# Substitutions in a nanobody against a KOW domain-containing protein

The starting nanobody covered a mixed surface of helices, strands and loops on a KOW domain-containing protein from Calditrichota, where nonpolar side chains lay among charged ones. All structures, and all verdicts on whether binding rose, fell or held, were computed rather than measured.

Target: MNWFALYTRPRHEKKVYDQLVQKKVETFLPLIERVHQWKDRKKRVSTPLFTSYVFIKIELKDRYYSLQTHGVVRLVSFGGKPATIPDWQIEQLKQVIEHPETVKLEHYLREGDWVQVIDGPFRNIKGRLKELRGETRVVINIDGIYQSASFVIDKSLVEKTDAVENNSR

Starting nanobody: QVQLVESGGGLVQAGGTLKLSCAASGSISSFYSMAWYRQAPGKQRELVASINSNGNTYYADSVKGRFTISKDNAENTLYLRMNSLKPEDTAVYYCKASRWRGYYLERYWGQGTQVTVSS

Numbering is sequential along each chain and follows no antibody scheme. Each step made one substitution in the current lead, initially the starting nanobody.

## Step 1: S33L

After S33L, the binder was predicted to hold the target far more loosely than the current lead. Ser33 in CDR1 had hydrogen-bonded to the target's Glu98, and the variant had no reliable pose. Leucine probably crowded a carboxylate to which it could offer no hydrogen bond.

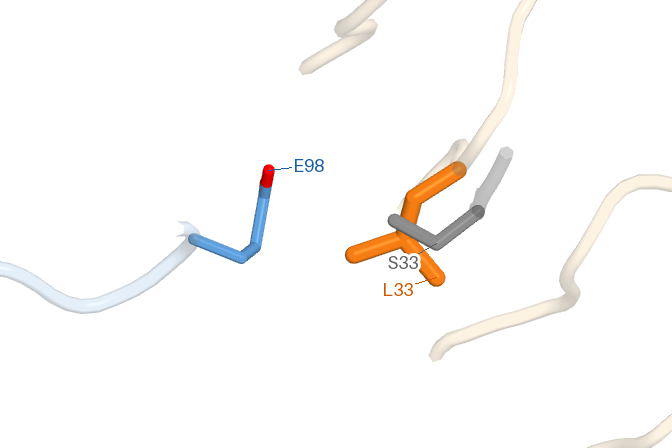
S33L beside the target's Glu98, with the old side chain gray, the new one orange and target residues blue. Dashes in these pictures mark polar contacts in a single prediction; the text goes by what most predictions agree on, which may be fewer bonds.

## Step 2: Y103N

Y103N gave a far looser predicted binder than the current lead. Tyr103 in CDR3 had rested against the target's Lys14, Tyr17, Leu29 and Leu31. Asparagine left the placement uncertain, plausibly because a polar amide suited this largely hydrophobic patch poorly.

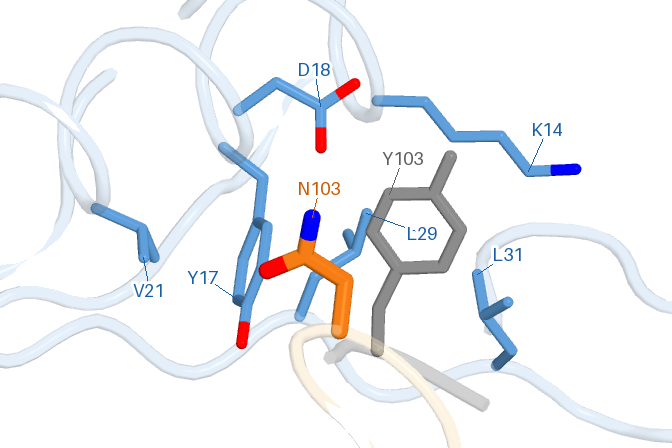
Y103N, laid onto the earlier design's pose, near the target's Lys14, Tyr17, Leu29 and Leu31.

## Step 3: R107M

The R107M variant's predicted affinity sank below the current lead's. Arg107 in CDR3 had lain against the target's Glu98 and hydrogen-bonded to the backbone of Ile97 and Glu98. Methionine's side chain could not donate such bonds, which may explain why no dependable pose emerged.

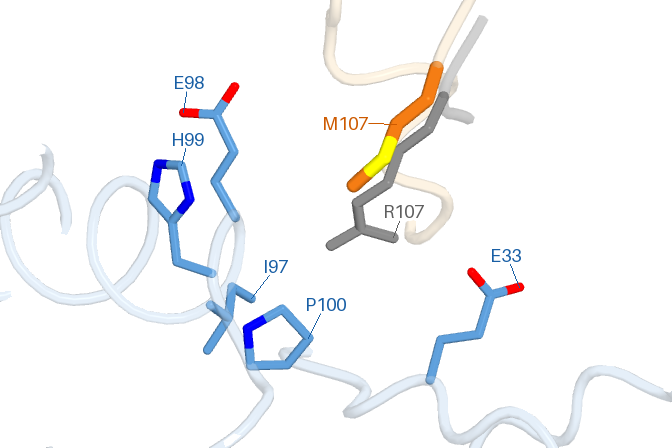
R107M near the target's Glu33, Ile97 and Glu98.

## Step 4: Y32M

The Y32M variant was one to drop, with weaker computed binding. Tyr32 in CDR1 had leaned on the target's Lys94, and with methionine the pose became doubtful. A broad ring probably supported lysine's long chain better than a flexible thioether did.

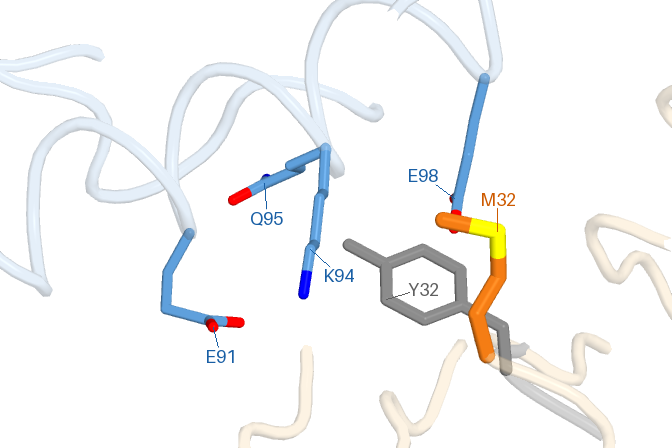
Y32M near the target's Lys94, Gln95 and Glu98.

## Step 5: Y103H

Carrying Y103H, the binder was expected to attach far less firmly. Histidine kept an aromatic ring where tyrosine had met the target's Tyr17, Leu29 and Leu31, yet yielded no trustworthy pose. As with asparagine, polarity was the likely liability.

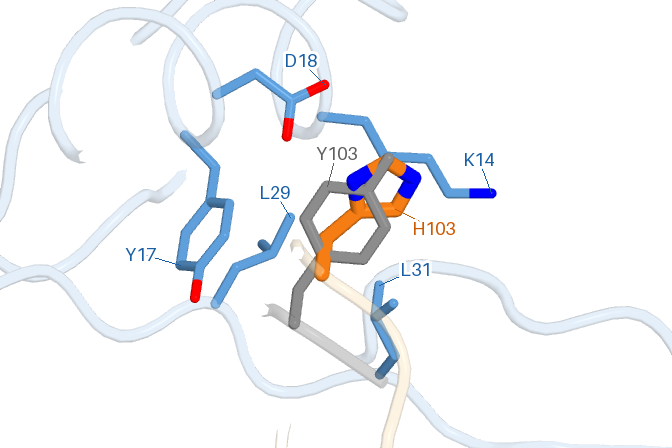
Y103H near the target's Tyr17, Leu29 and Leu31.

## Step 6: Y58I

By the model's reckoning, Y58I bound about as well as the current lead. Tyr58 in CDR2 had touched the target's Gly120, whereas isoleucine met Arg123. The tyrosine seemed dispensable, but the substitution brought no gain and was not kept.

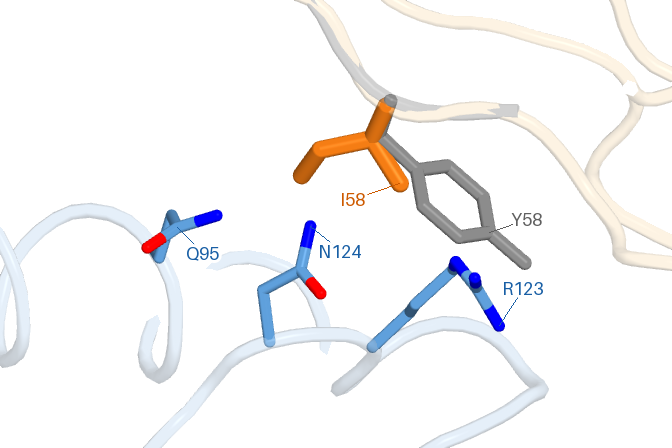
Y58I, with the old binder laid onto the new pose, near the target's Arg123 and Asn124.

## Step 7: R107L

After R107L, the modelled grip was looser than the current lead's, and the pose was unresolved. Like methionine, leucine lacked arginine's charge and its hydrogen bonds to the backbone of the target's Ile97 and Glu98. Hydrophobic bulk was apparently no replacement.

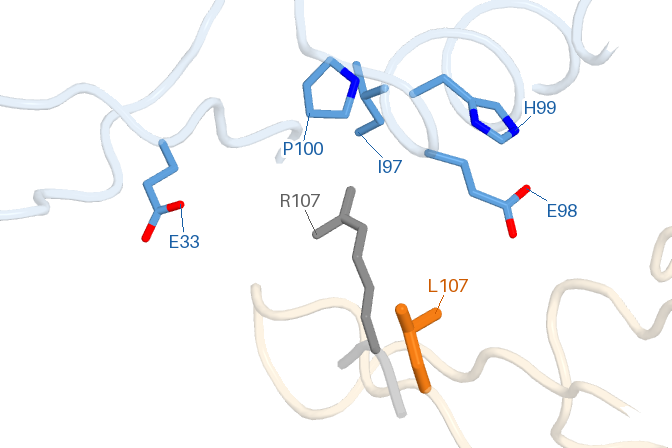
R107L near the target's Glu33, Ile97 and Glu98.

## Step 8: L105V

L105V produced a looser predicted binder than the current lead. Leu105 in CDR3 had sat against the target's Glu98, and the valine variant could not be placed with confidence. The shorter, beta-branched side chain may have fitted that space less well.

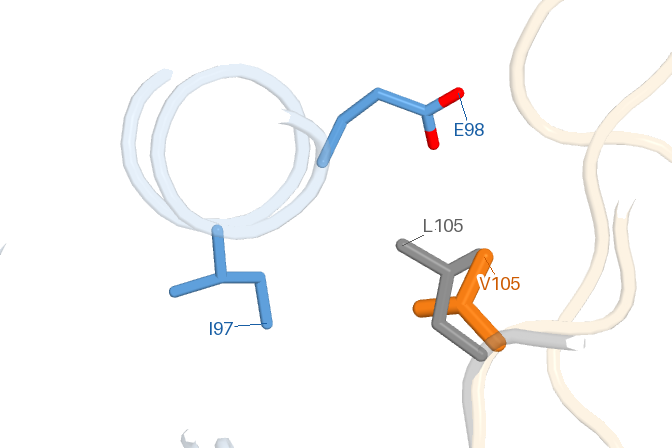
L105V beside the target's Ile97 and Glu98.

## Step 9: Y103P

The Y103P variant's predicted affinity rose above the current lead's, and the substitution was carried forward. Proline preserved tyrosine's contacts with the target's Tyr17, Leu29 and Leu31, while the binder's Tyr104 took over the contact with Lys14. Unlike asparagine and histidine, proline offered a nonpolar ring, and it may also have stiffened CDR3 in a useful shape.

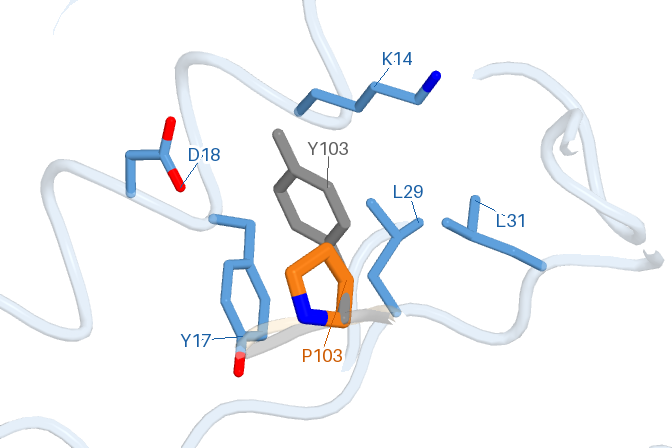
Y103P near the target's Lys14, Tyr17, Leu29 and Leu31.

## Step 10: Y58G

The Y58G variant was a keeper, computed to bind better than the current lead. In the Pro103 design, Tyr58 had contacted the target's Asp119, Gly120 and Arg123 and hydrogen-bonded to the Gly120 backbone. Glycine only grazed Arg123, so the contacts did not explain the gain. Removing the side chain, which isoleucine had merely reshaped, perhaps let CDR2 settle more comfortably.

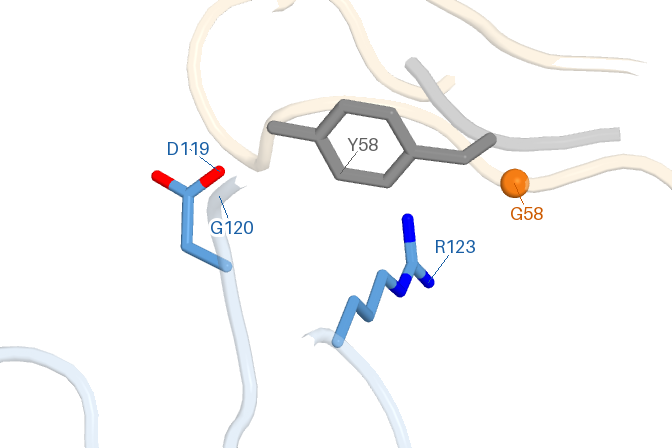
Y58G near the target's Asp119, Gly120 and Arg123.

## Step 11: L105W

Carrying L105W, the binder was predicted to attach far less firmly than the current lead, and no convincing pose was found. The indole was probably too large for leucine's place against the target's Glu98. Together with valine, it suggested narrow limits on size and shape.

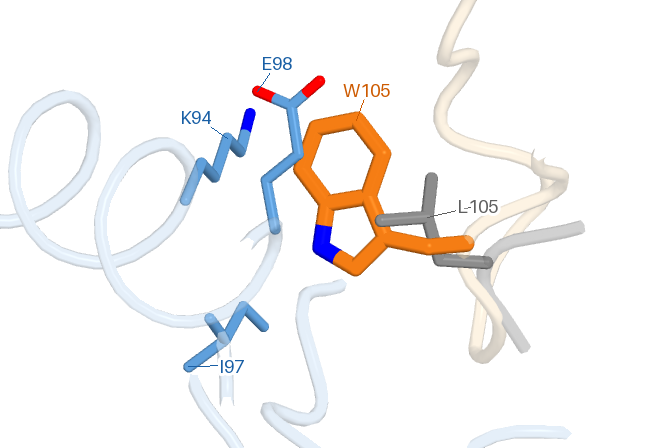
L105W near the target's Lys94, Ile97 and Glu98.

## Step 12: Y104E

By the model's reckoning, Y104E was a far weaker binder than the current lead. Tyr104 in CDR3 had hydrogen-bonded to the target's Lys14 and lain against Lys14, Leu31 and Ser46. Glutamate formed a salt bridge with Lys14, hydrogen-bonded to Ser46 and still touched Leu31. These favorable-looking contacts may not have repaid losing the ring and stripping water from a charge beside leucine.

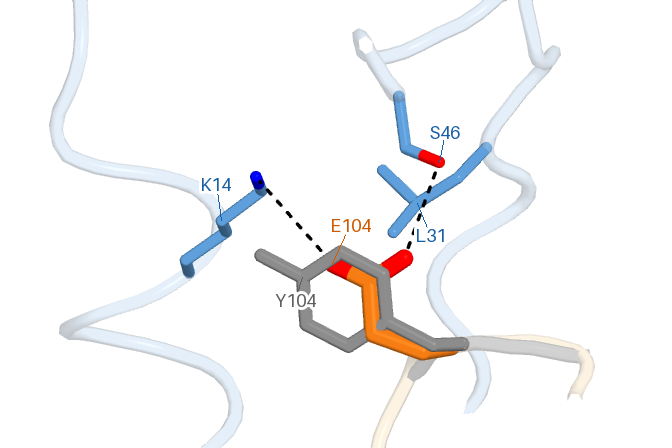
Y104E among the target's Lys14, Leu31 and Ser46.

## Step 13: Y32H

After Y32H, the binder was expected to hold on far more loosely than the current lead, with no clear pose. Histidine put a smaller, more polar ring where tyrosine had met the target's Lys94. With methionine also unfavorable, tyrosine's larger aromatic face appeared to matter.

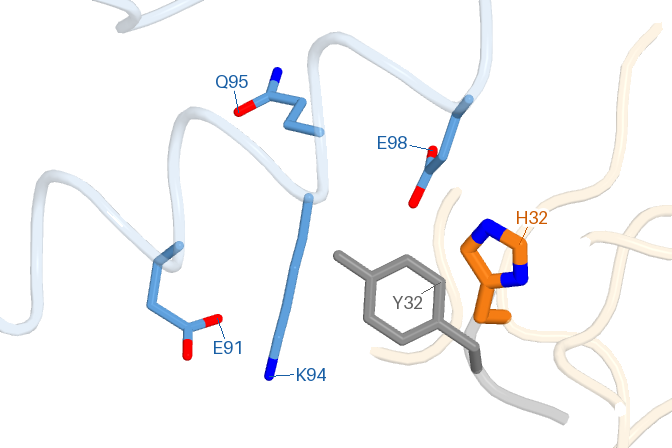
Y32H near the target's Lys94, Gln95 and Glu98.

## Step 14: Y104G

Y104G made a looser predicted binder than the current lead. Glycine gave up tyrosine's contacts with the target's Lys14 and Ser46 and only brushed Leu31. The loss was milder than with glutamate, suggesting that a gap here cost less than a negative charge.

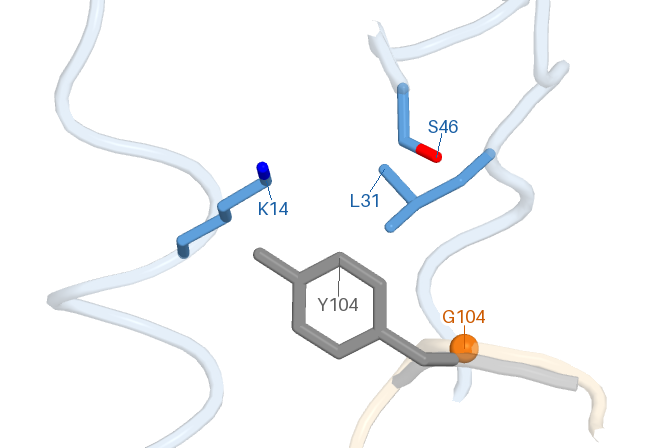
Y104G among the target's Lys14, Leu31 and Ser46.

## Step 15: G102D

The G102D variant's computed affinity fell far below the current lead's. Gly102 in CDR3 had hydrogen-bonded through its backbone to the target's Tyr17, and aspartate left the pose unsettled. The loop may have needed glycine's backbone freedom or lacked room for a side chain.

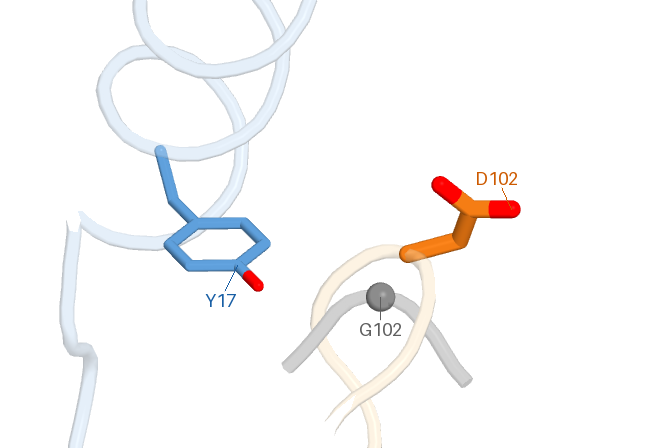
G102D beside the target's Tyr17.

## Step 16: T57W

The T57W variant was one to keep, predicted to bind better than the current lead. Thr57 in CDR2 had made no consistent contact, whereas tryptophan lay against the target's Arg123 and hydrogen-bonded to it through the binder's backbone. The binder's Asn56 also gained hydrogen bonds to Arg123 and Asn124. An indole suits arginine's long chain and flat cationic head, and it probably helped seat this loop.

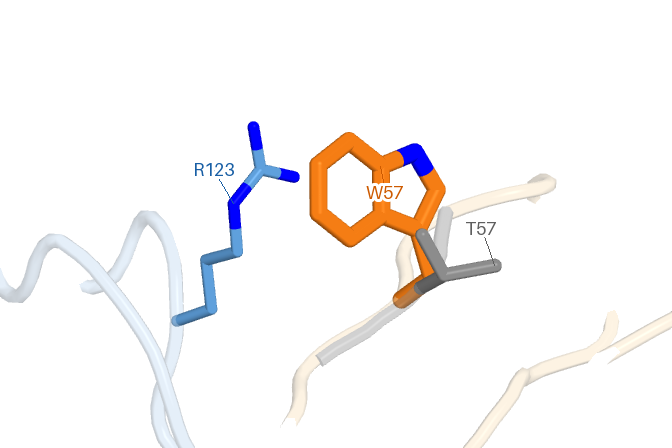
T57W, with the old binder laid onto the new pose, beside the target's Arg123.

## Step 17: G102L

Carrying G102L, the binder was modelled as attaching far less firmly than the current lead. Leucine made only glancing contact with the target's Tyr17 and Phe28, and glycine's backbone hydrogen bond to Tyr17 disappeared. The binder's Tyr104 also lost its hold on Lys14. Since aspartate had fared badly too, a side chain here probably disturbed the loop regardless of polarity.

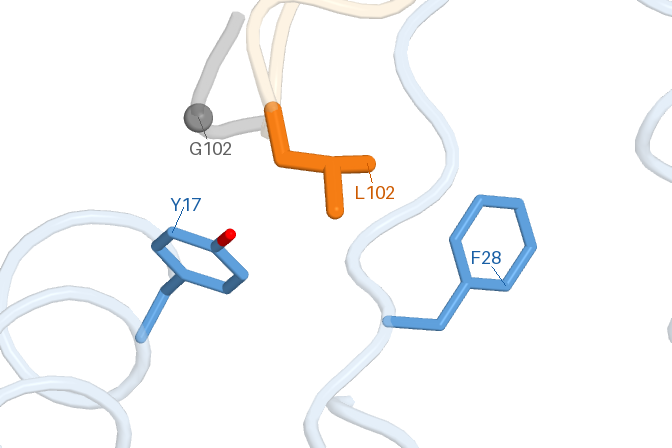
G102L near the target's Tyr17 and Phe28.

## The resulting design

The best design combined Y103P, Y58G and T57W. It was predicted to bind far better than the starting nanobody, with a confidently modelled interface.

Final nanobody: QVQLVESGGGLVQAGGTLKLSCAASGSISSFYSMAWYRQAPGKQRELVASINSNGNWGYADSVKGRFTISKDNAENTLYLRMNSLKPEDTAVYYCKASRWRGPYLERYWGQGTQVTVSS

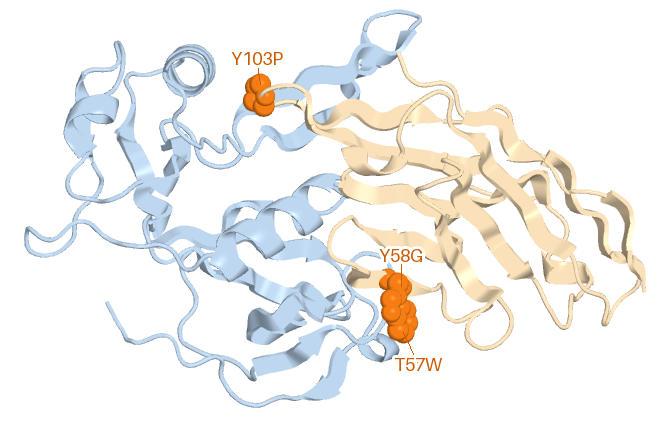
The whole final complex, with the target pale blue, the binder pale orange and side chains that differ from the start as orange spheres.

## What the target wants from a binder

Along the target's Lys14, Tyr17, Leu29 and Leu31, the predictions favored side-chain-free Gly102, nonpolar Pro103 and aromatic Tyr104 in the binder. They disfavored asparagine or histidine at 103, and glutamate at 104 despite its salt bridge.

Around the target's Lys94, Ile97 and Glu98, they favored the starting residues: Tyr32 for its broad ring, Ser33 as a small hydrogen-bond donor, Leu105 for its fit, and Arg107 for its hydrogen bonds to the target's backbone. Arg107 also formed a salt bridge with the target's Glu33 in the final model. Hydrophobic replacements at 33 and 107, or resizing at 105, lowered predicted binding.

At the target's loop from Asp119 to Arg123, the predictions favored a large aromatic at binder position 57 beside glycine at 58.

Other contacts went untested, including the binder's Trp100 against the target's Phe28, Lys94 and Ile97, and its Ser98 bonded to Glu98. Near the target's Asp119, the binder's Lys64 formed a salt bridge, while its Asp61 remained a potentially repulsive neighbor.